Shaping a minibinder for the B12-binding domain of a corrinoid protein

An aspartate stands out among the isoleucines of one target helix, a charged side chain on a largely hydrophobic face. This helix and the strands and loops beside it form the site on the B12-binding domain of the trimethylamine corrinoid protein from Methanosarcina barkeri. Every structure and binding effect described here is a computed prediction, not a measurement.

Target sequence: LGTVAIGTIEGDIHSIGKDIVASMLNIAGFKVVDLGRDVPINTFVEKVKELKPQVVASSALMTTTMVNQIQIEEQLKEAGVRDQVKTMVGGAPVTQDWADKIGADIYGESANDAVAKVKAALNV

Starting minibinder, 67 residues: SEMIEKNAKMAIKLFKELRDKFKGEDRKKYRKAKRNLKKLKVDDPIKAIEELKEAFQLLADIYKDYW

Predicted starting complex, target first:
Amino acid sequence: LGTVAIGTIEGDIHSIGKDIVASMLNIAGFKVVDLGRDVPINTFVEKVKELKPQVVASSALMTTTMVNQIQIEEQLKEAGVRDQVKTMVGGAPVTQDWADKIGADIYGESANDAVAKVKAALNV
Amino acid sequence: SEMIEKNAKMAIKLFKELRDKFKGEDRKKYRKAKRNLKKLKVDDPIKAIEELKEAFQLLADIYKDYW
């Protein structure tokens, strides 16, 4: 159905929620490349270039780490690849308003919502 | 079948990590889900995928605030 790269943002070591989302996407038929946790911002960009996924997703569970989701957006633009991928953000402090503010394409409120929105965004 | 086995191992790991969040009646769901995952057979992939979906739905319900 498409490829999703997903990881927990740099500075953040929480993985349980991201692991649930990753598995649910995989079971739904997506190829999921799990980057792990505490994933450097530039690794998200490198994986977009390497894998050319349809979606790159980041999880942040602290207000101090969610600011790094901005850097994913900016570094994708700087690398010239922002338009070839949809970005998804999630995590306990992350909101739709935050996603809109940073320019992310998809806000996943829950694991179920994230799967549904990835399917909708990719028209599958 | 590698997808099924990988996600079954992940589900078992997550049930162990979230054990303390399964309280009361949810403890029965936890025990049943762990038993089913240990018995999961990849030679019936439709049933295996349904069991995996049920397991991850339970995990998502219990850990709903923290993806």

The binder's first helix lies along the target helix, with M3, N7, M10, L14 and L18 covering the stretch from target I16 to I27. Its third helix adds K53, F56, L59 and Y63, and its tail, ending in Y66 and W67, reaches the target's strands and loops. Each mutant is made from the current lead, the best design so far.

What does Y66Q do in the binder's tail, where the tyrosine rests against target L61 and A92?

Result: The mutant comes out slightly ahead in the prediction and becomes the current lead. Q66 gives up both contacts and only grazes target G17. The ring appears dispensable, though the contacts do not explain the gain.

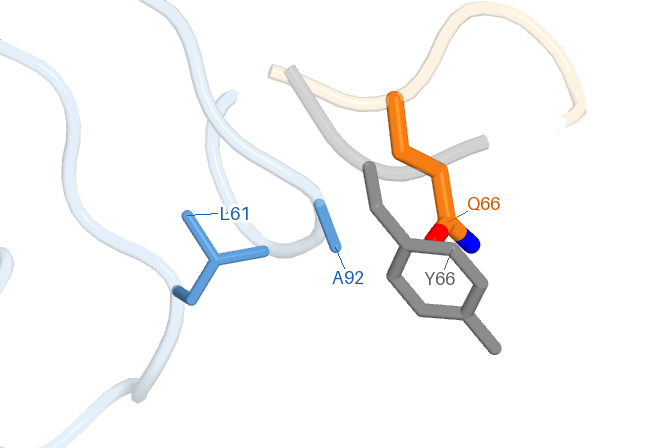
Y66Q near target L61 and A92, with the old side chain in gray, the new one in orange and target residues in blue. Here and below, any dashes link polar atoms that lie close in one sampled model; the text follows the consensus of the predictions, so the two can differ.

How does A60F fare in the third helix, where the alanine just brushes target I20, M24 and A111?

Result: It is predicted to impair binding greatly, so A60 stays. F60 presses against target I20, S110 and A111, but binder M10 and L14 lose target D19, and binder Y63 loses target I20. The ring probably needs more room than this spot offers and disturbs the neighboring packing.

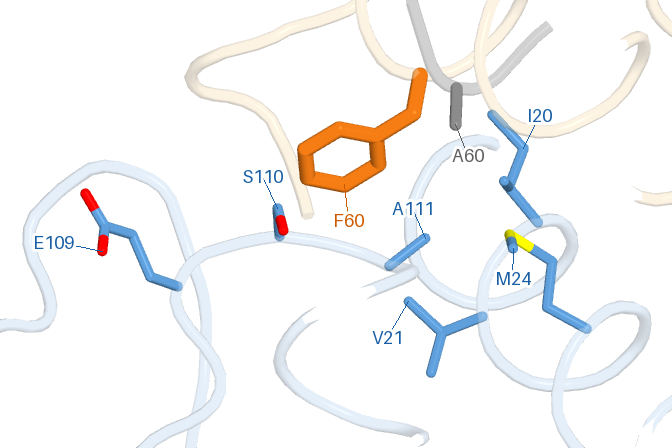
A60F with target I20, V21, M24, E109, S110 and A111.

Binder Y63 lies against target I16, G17 and I20. What happens with Y63M?

Result: Predicted binding is about the same, and the current lead stands. Methionine keeps target I16 and I20 but lets go of G17, suggesting that a flexible hydrophobic chain can stand in for the ring.

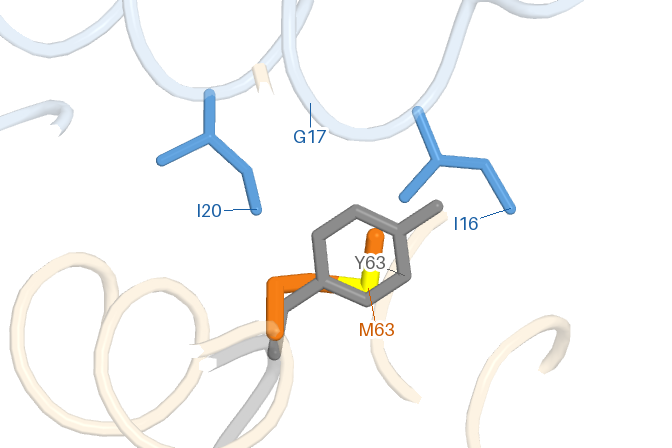
Y63M with target I16, G17 and I20.

What about A33I, Y63Q and D65N together? Binder A33, in the second helix, has no lasting target contact, Y63 covers target I16, G17 and I20, and binder D65 grazes target E109.

Result: The mutant comes out about level in the prediction and is not kept. I33 stays clear of the target, Q63 holds target I16 and I20, and N65 settles against target E109. Position 63 seems to accept a polar side chain, although the replacements could be offsetting one another.

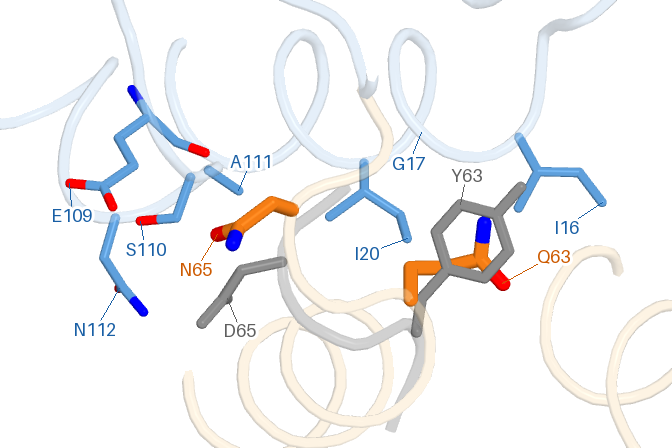
Y63Q and D65N with target I16, G17, I20 and E109 to N112.

How does Y63H compare with the tyrosine that meets target I16, G17 and I20?

Result: It is predicted to improve binding slightly and is carried forward. Histidine lays a smaller ring against target I16 and I20. Methionine and glutamine reach the same isoleucines, so the contacts do not account for its edge.

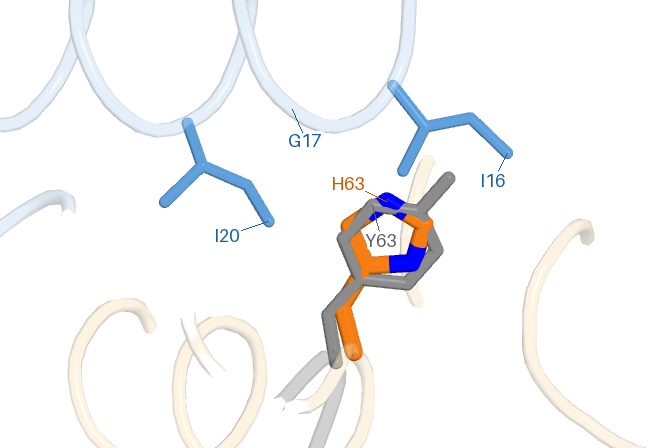
Y63H with target I16, G17 and I20.

Binder N7, in the first helix, hydrogen bonds to target S23 and N26 and leans on S23 and I27. What does N7S do?

Result: This mutant comes out behind in the prediction, and N7 is retained. Serine still touches target I27 but makes neither hydrogen bond, and a new salt bridge from binder K13 to target D19 does not rescue the design. Serine is probably too short to replace an amide that can both donate and accept hydrogen bonds.

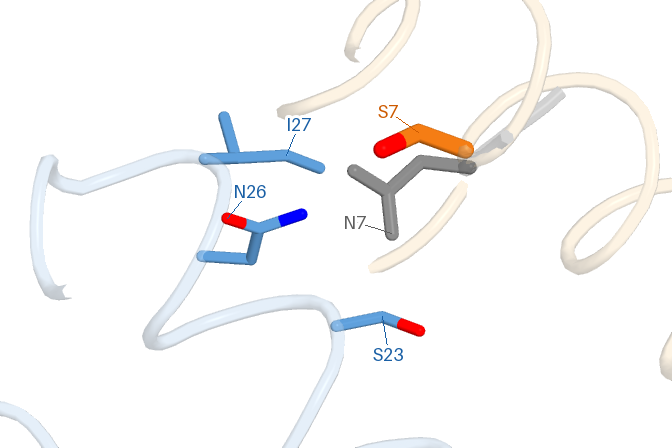
N7S with target S23, N26 and I27.

What follows from W67V at the binder's tip? The tryptophan sits among target I6, G17, V21, S59, M88, V89, G90, G108, S110 and A114. Its backbone hydrogen bonds to target S59, and its side chain to the backbone of G108.

Result: The replacement is predicted to impair binding and is dropped. Valine keeps the backbone bond to target S59 and touches V21, G90 and G108, but loses the rest. It likely fills too little of the pocket, and it has no ring NH to offer G108.

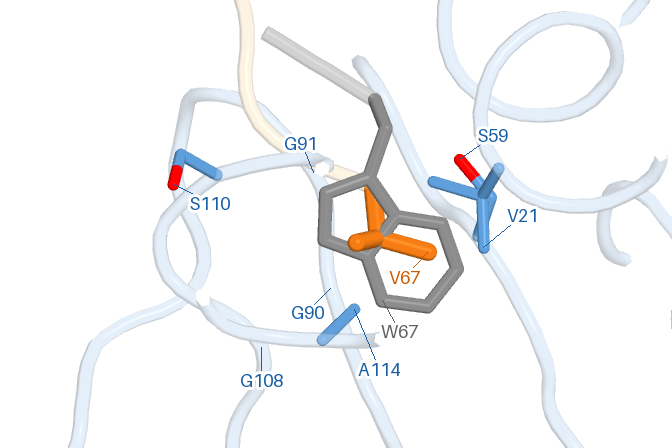
W67V with target V21, S59, G90, G91, G108, S110 and A114.

What is the effect of L14Y in the first helix, where the leucine lies against target I16 and D19?

Result: The prediction puts it behind the current lead, so L14 remains. Tyrosine keeps both contacts and adds a hydrogen bond to target D19, while binder M3 loses target I27 and binder H63 loses target I20. Fitting the larger ring may cost more than the new bond returns.

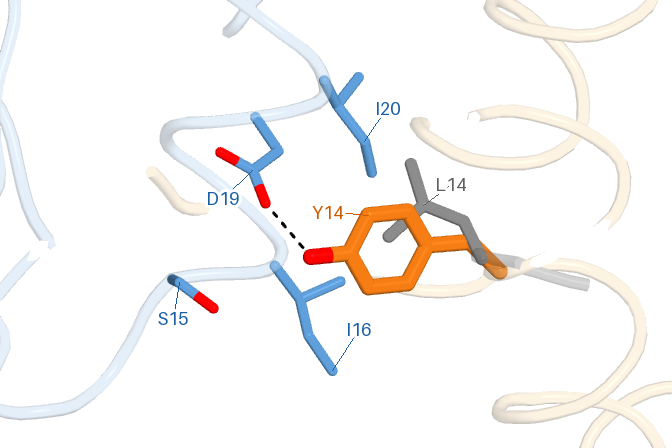
L14Y with target S15, I16, D19 and I20.

Binder K6, in the first helix, has no stable partner on the target. How does K6S fare?

Result: Predicted binding is essentially unchanged, and K6 stays. Serine finds no partner either, and although binder F56 loses target I20, position 6 appears to matter little.

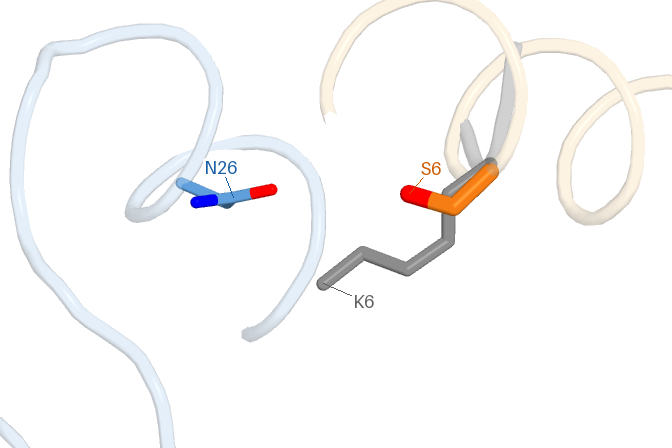
K6S near target N26.

What do K9R, A11G and E17Q do together in the first helix? Binder K9 and A11 make no regular target contact, and E17 skims target I16.

Result: The mutant comes out slightly ahead in the prediction, and all three replacements enter the current lead. Q17 now rests on target I16 and binder L14 regains target I20, while R9 and G11 remain off the interface. A neutral amide may suit the hydrophobic I16 better than a charge does, but no replacement here is tested alone.

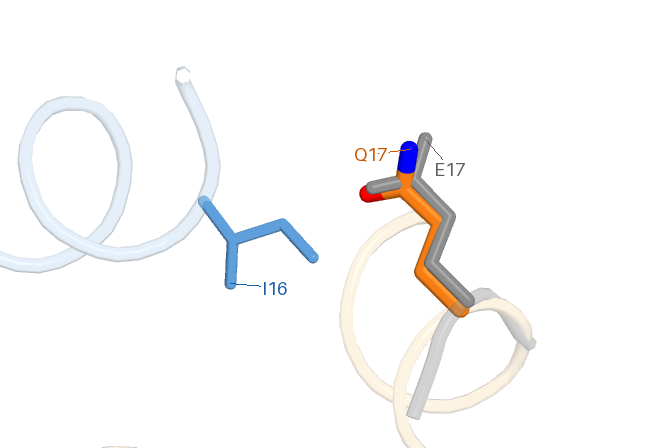
E17Q beside target I16.

What comes of combining M3S, K53F and W67Q? Binder M3 and K53 both touch target I27, and W67 occupies the pocket around target S59, G90 and G108.

Result: The combination is predicted to impair binding and is set aside. The binder shifts on the target, with S3 hydrogen bonding to target N26, F53 meeting target M24 and Q67 only brushing target A92. Emptying the pocket is a plausible cause, given W67V, though the other replacements may contribute.

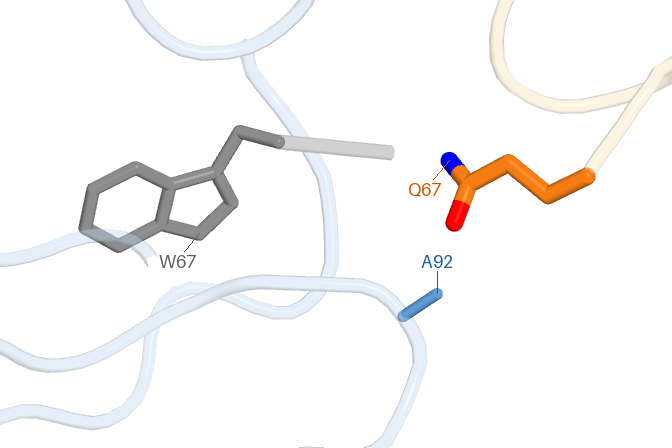
W67Q near target A92, with the old binder laid onto the new pose.

How do K6Q, K53M and D65S fare as a set? Binder K6 now grazes target N26, K53 leans on target I27, and D65 lightly meets target E109 and S110.

Result: The prediction shows about a tie, and the current lead holds. M53 spans target M24 and I27, while Q6 and S65 have no lasting contacts. Binder Q66 also picks up target G91, A92 and E109, so added contacts need not mean stronger predicted binding.

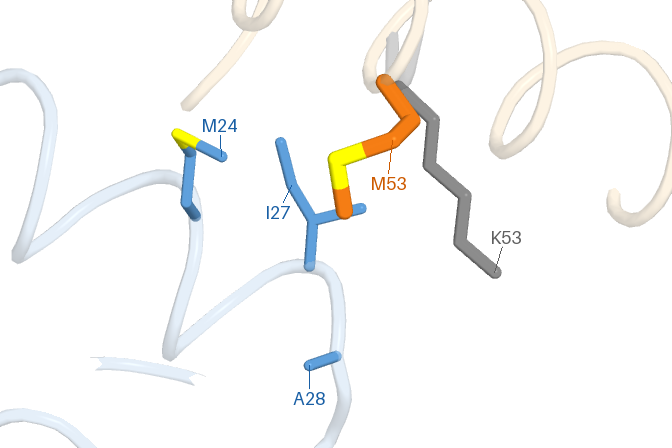
K53M with target M24, I27 and A28.

What happens with K16Y, D43E and D65N? Binder K16, in the first helix, and D43, in a loop, are off the interface, while D65 skims target E109 and S110.

Result: Together they are predicted to improve binding slightly, and all are kept. Y16 and E43 remain off the interface. N65 lies against target S110 and hydrogen bonds to the backbones of A111 and N112 and the side chain of N112, while its own backbone also bonds to A111. This network is a likely source of the gain, but D65N is not isolated, and the earlier mutant containing it shows neither these bonds nor an advantage.

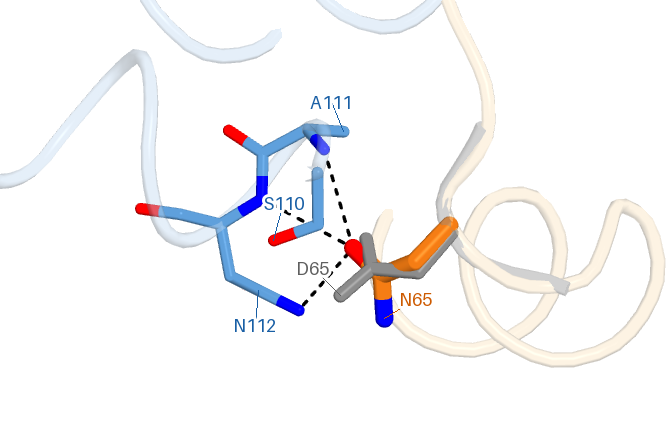
D65N with target S110, A111 and N112.

What does W67L do? Here the tryptophan touches target A57 and S58 as well as its earlier pocket partners, and hydrogen bonds to S59 and G108.

Result: Leucine comes out behind in the prediction, so W67 stays. L67 reaches only target V21 and G90 and makes neither hydrogen bond, and binder N65 loses its hold on target S110 and A111. As with valine, hydrophobicity seems insufficient without tryptophan's broad ring and hydrogen bond donor.

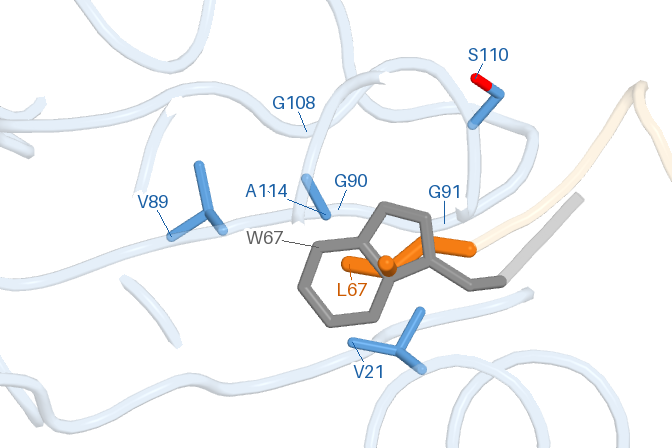
W67L with target V21, V89, G90, G91, G108, S110 and A114.

Binder A60 still makes only glancing contact with target I20, M24 and A111. How does A60W compare?

Result: It is predicted to impair binding and is not adopted. W60 lies against target I20, S110 and A111, while binder L14, Q17 and N65 lose their packing against target I20, I16 and S110, respectively. As with phenylalanine, a large ring appears to gain its contacts at the expense of others.

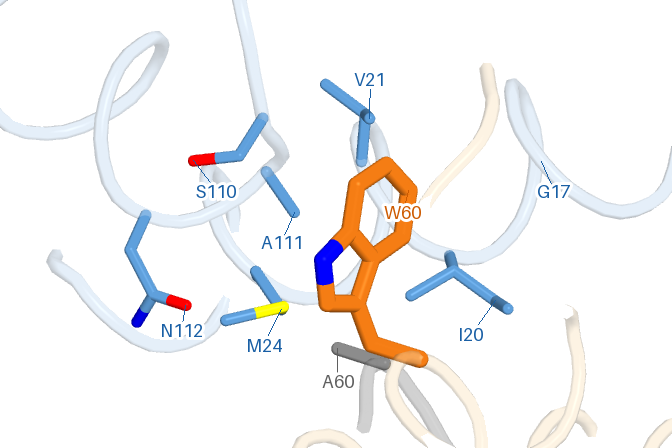
A60W with target G17, I20, V21, M24, S110, A111 and N112.

What do M3L, L52W and W67L do together? Binder M3 and L52 both rest on target I27, and W67 sits in its pocket.

Result: The mutant comes out far behind in the prediction and is discarded. It cannot be placed on the target with confidence, so no new contacts can be described. W67L is already unfavorable alone, and the replacements near target I27 may add to the damage, but their shares cannot be separated.

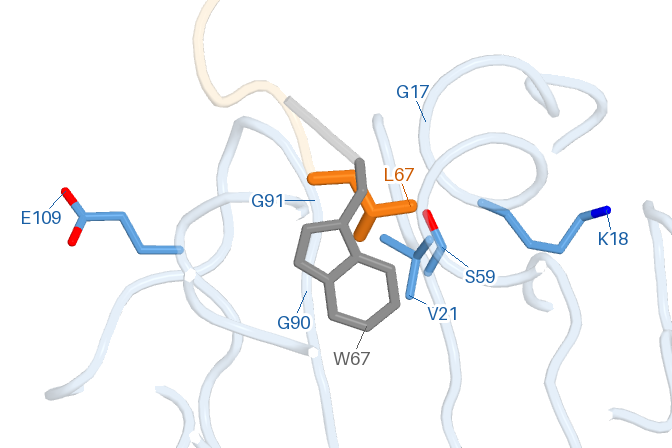
W67L with target G17, K18, V21, S59, G90, G91 and E109.

The best design overall carries K9R, A11G, K16Y, E17Q, D43E, Y63H, D65N and Y66Q. Although each step is slight, it comes out far ahead of the start in the prediction, with a confidently modelled interface.

Final sequence: SEMIEKNARMGIKLFYQLRDKFKGEDRKKYRKAKRNLKKLKVEDPIKAIEELKEAFQLLADIHKNQW

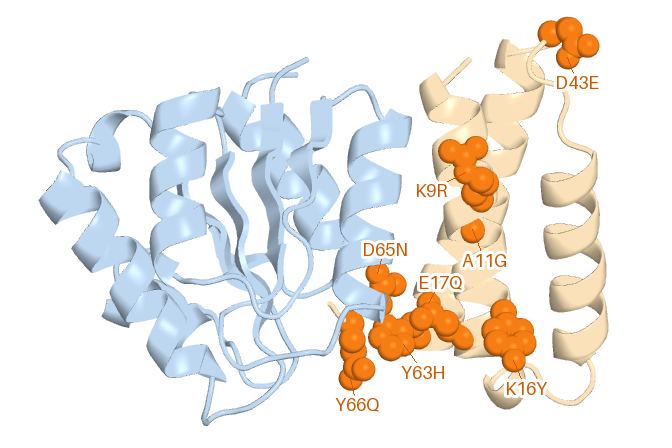
The whole final complex, with the target in pale blue, the binder in pale orange and side chains that differ from the start as orange spheres.

What does this target want from a binder? The predictions favor tryptophan at binder position 67, filling the pocket between the target's helix and strands and hydrogen bonding to S59 and G108. They favor asparagine at 7 for target S23 and N26, leucine at 14 for target I16, D19 and I20, and a small residue such as alanine at 60. Binder M3, M10, L18, L52, K53, F56 and L59 supply the remaining, mostly hydrophobic, cover for the target helix, though none is tested alone.

Histidine at 63 and glutamine at 66 are mild preferences. Neutral amides at 17, facing target I16, and at 65, facing target S110 to N112, also look useful, but their support comes only from combined replacements. The predictions argue against smaller side chains at 67, shortening 7 to serine, and bulky aromatic rings at 14 or 60, even when those rings make new contacts of their own.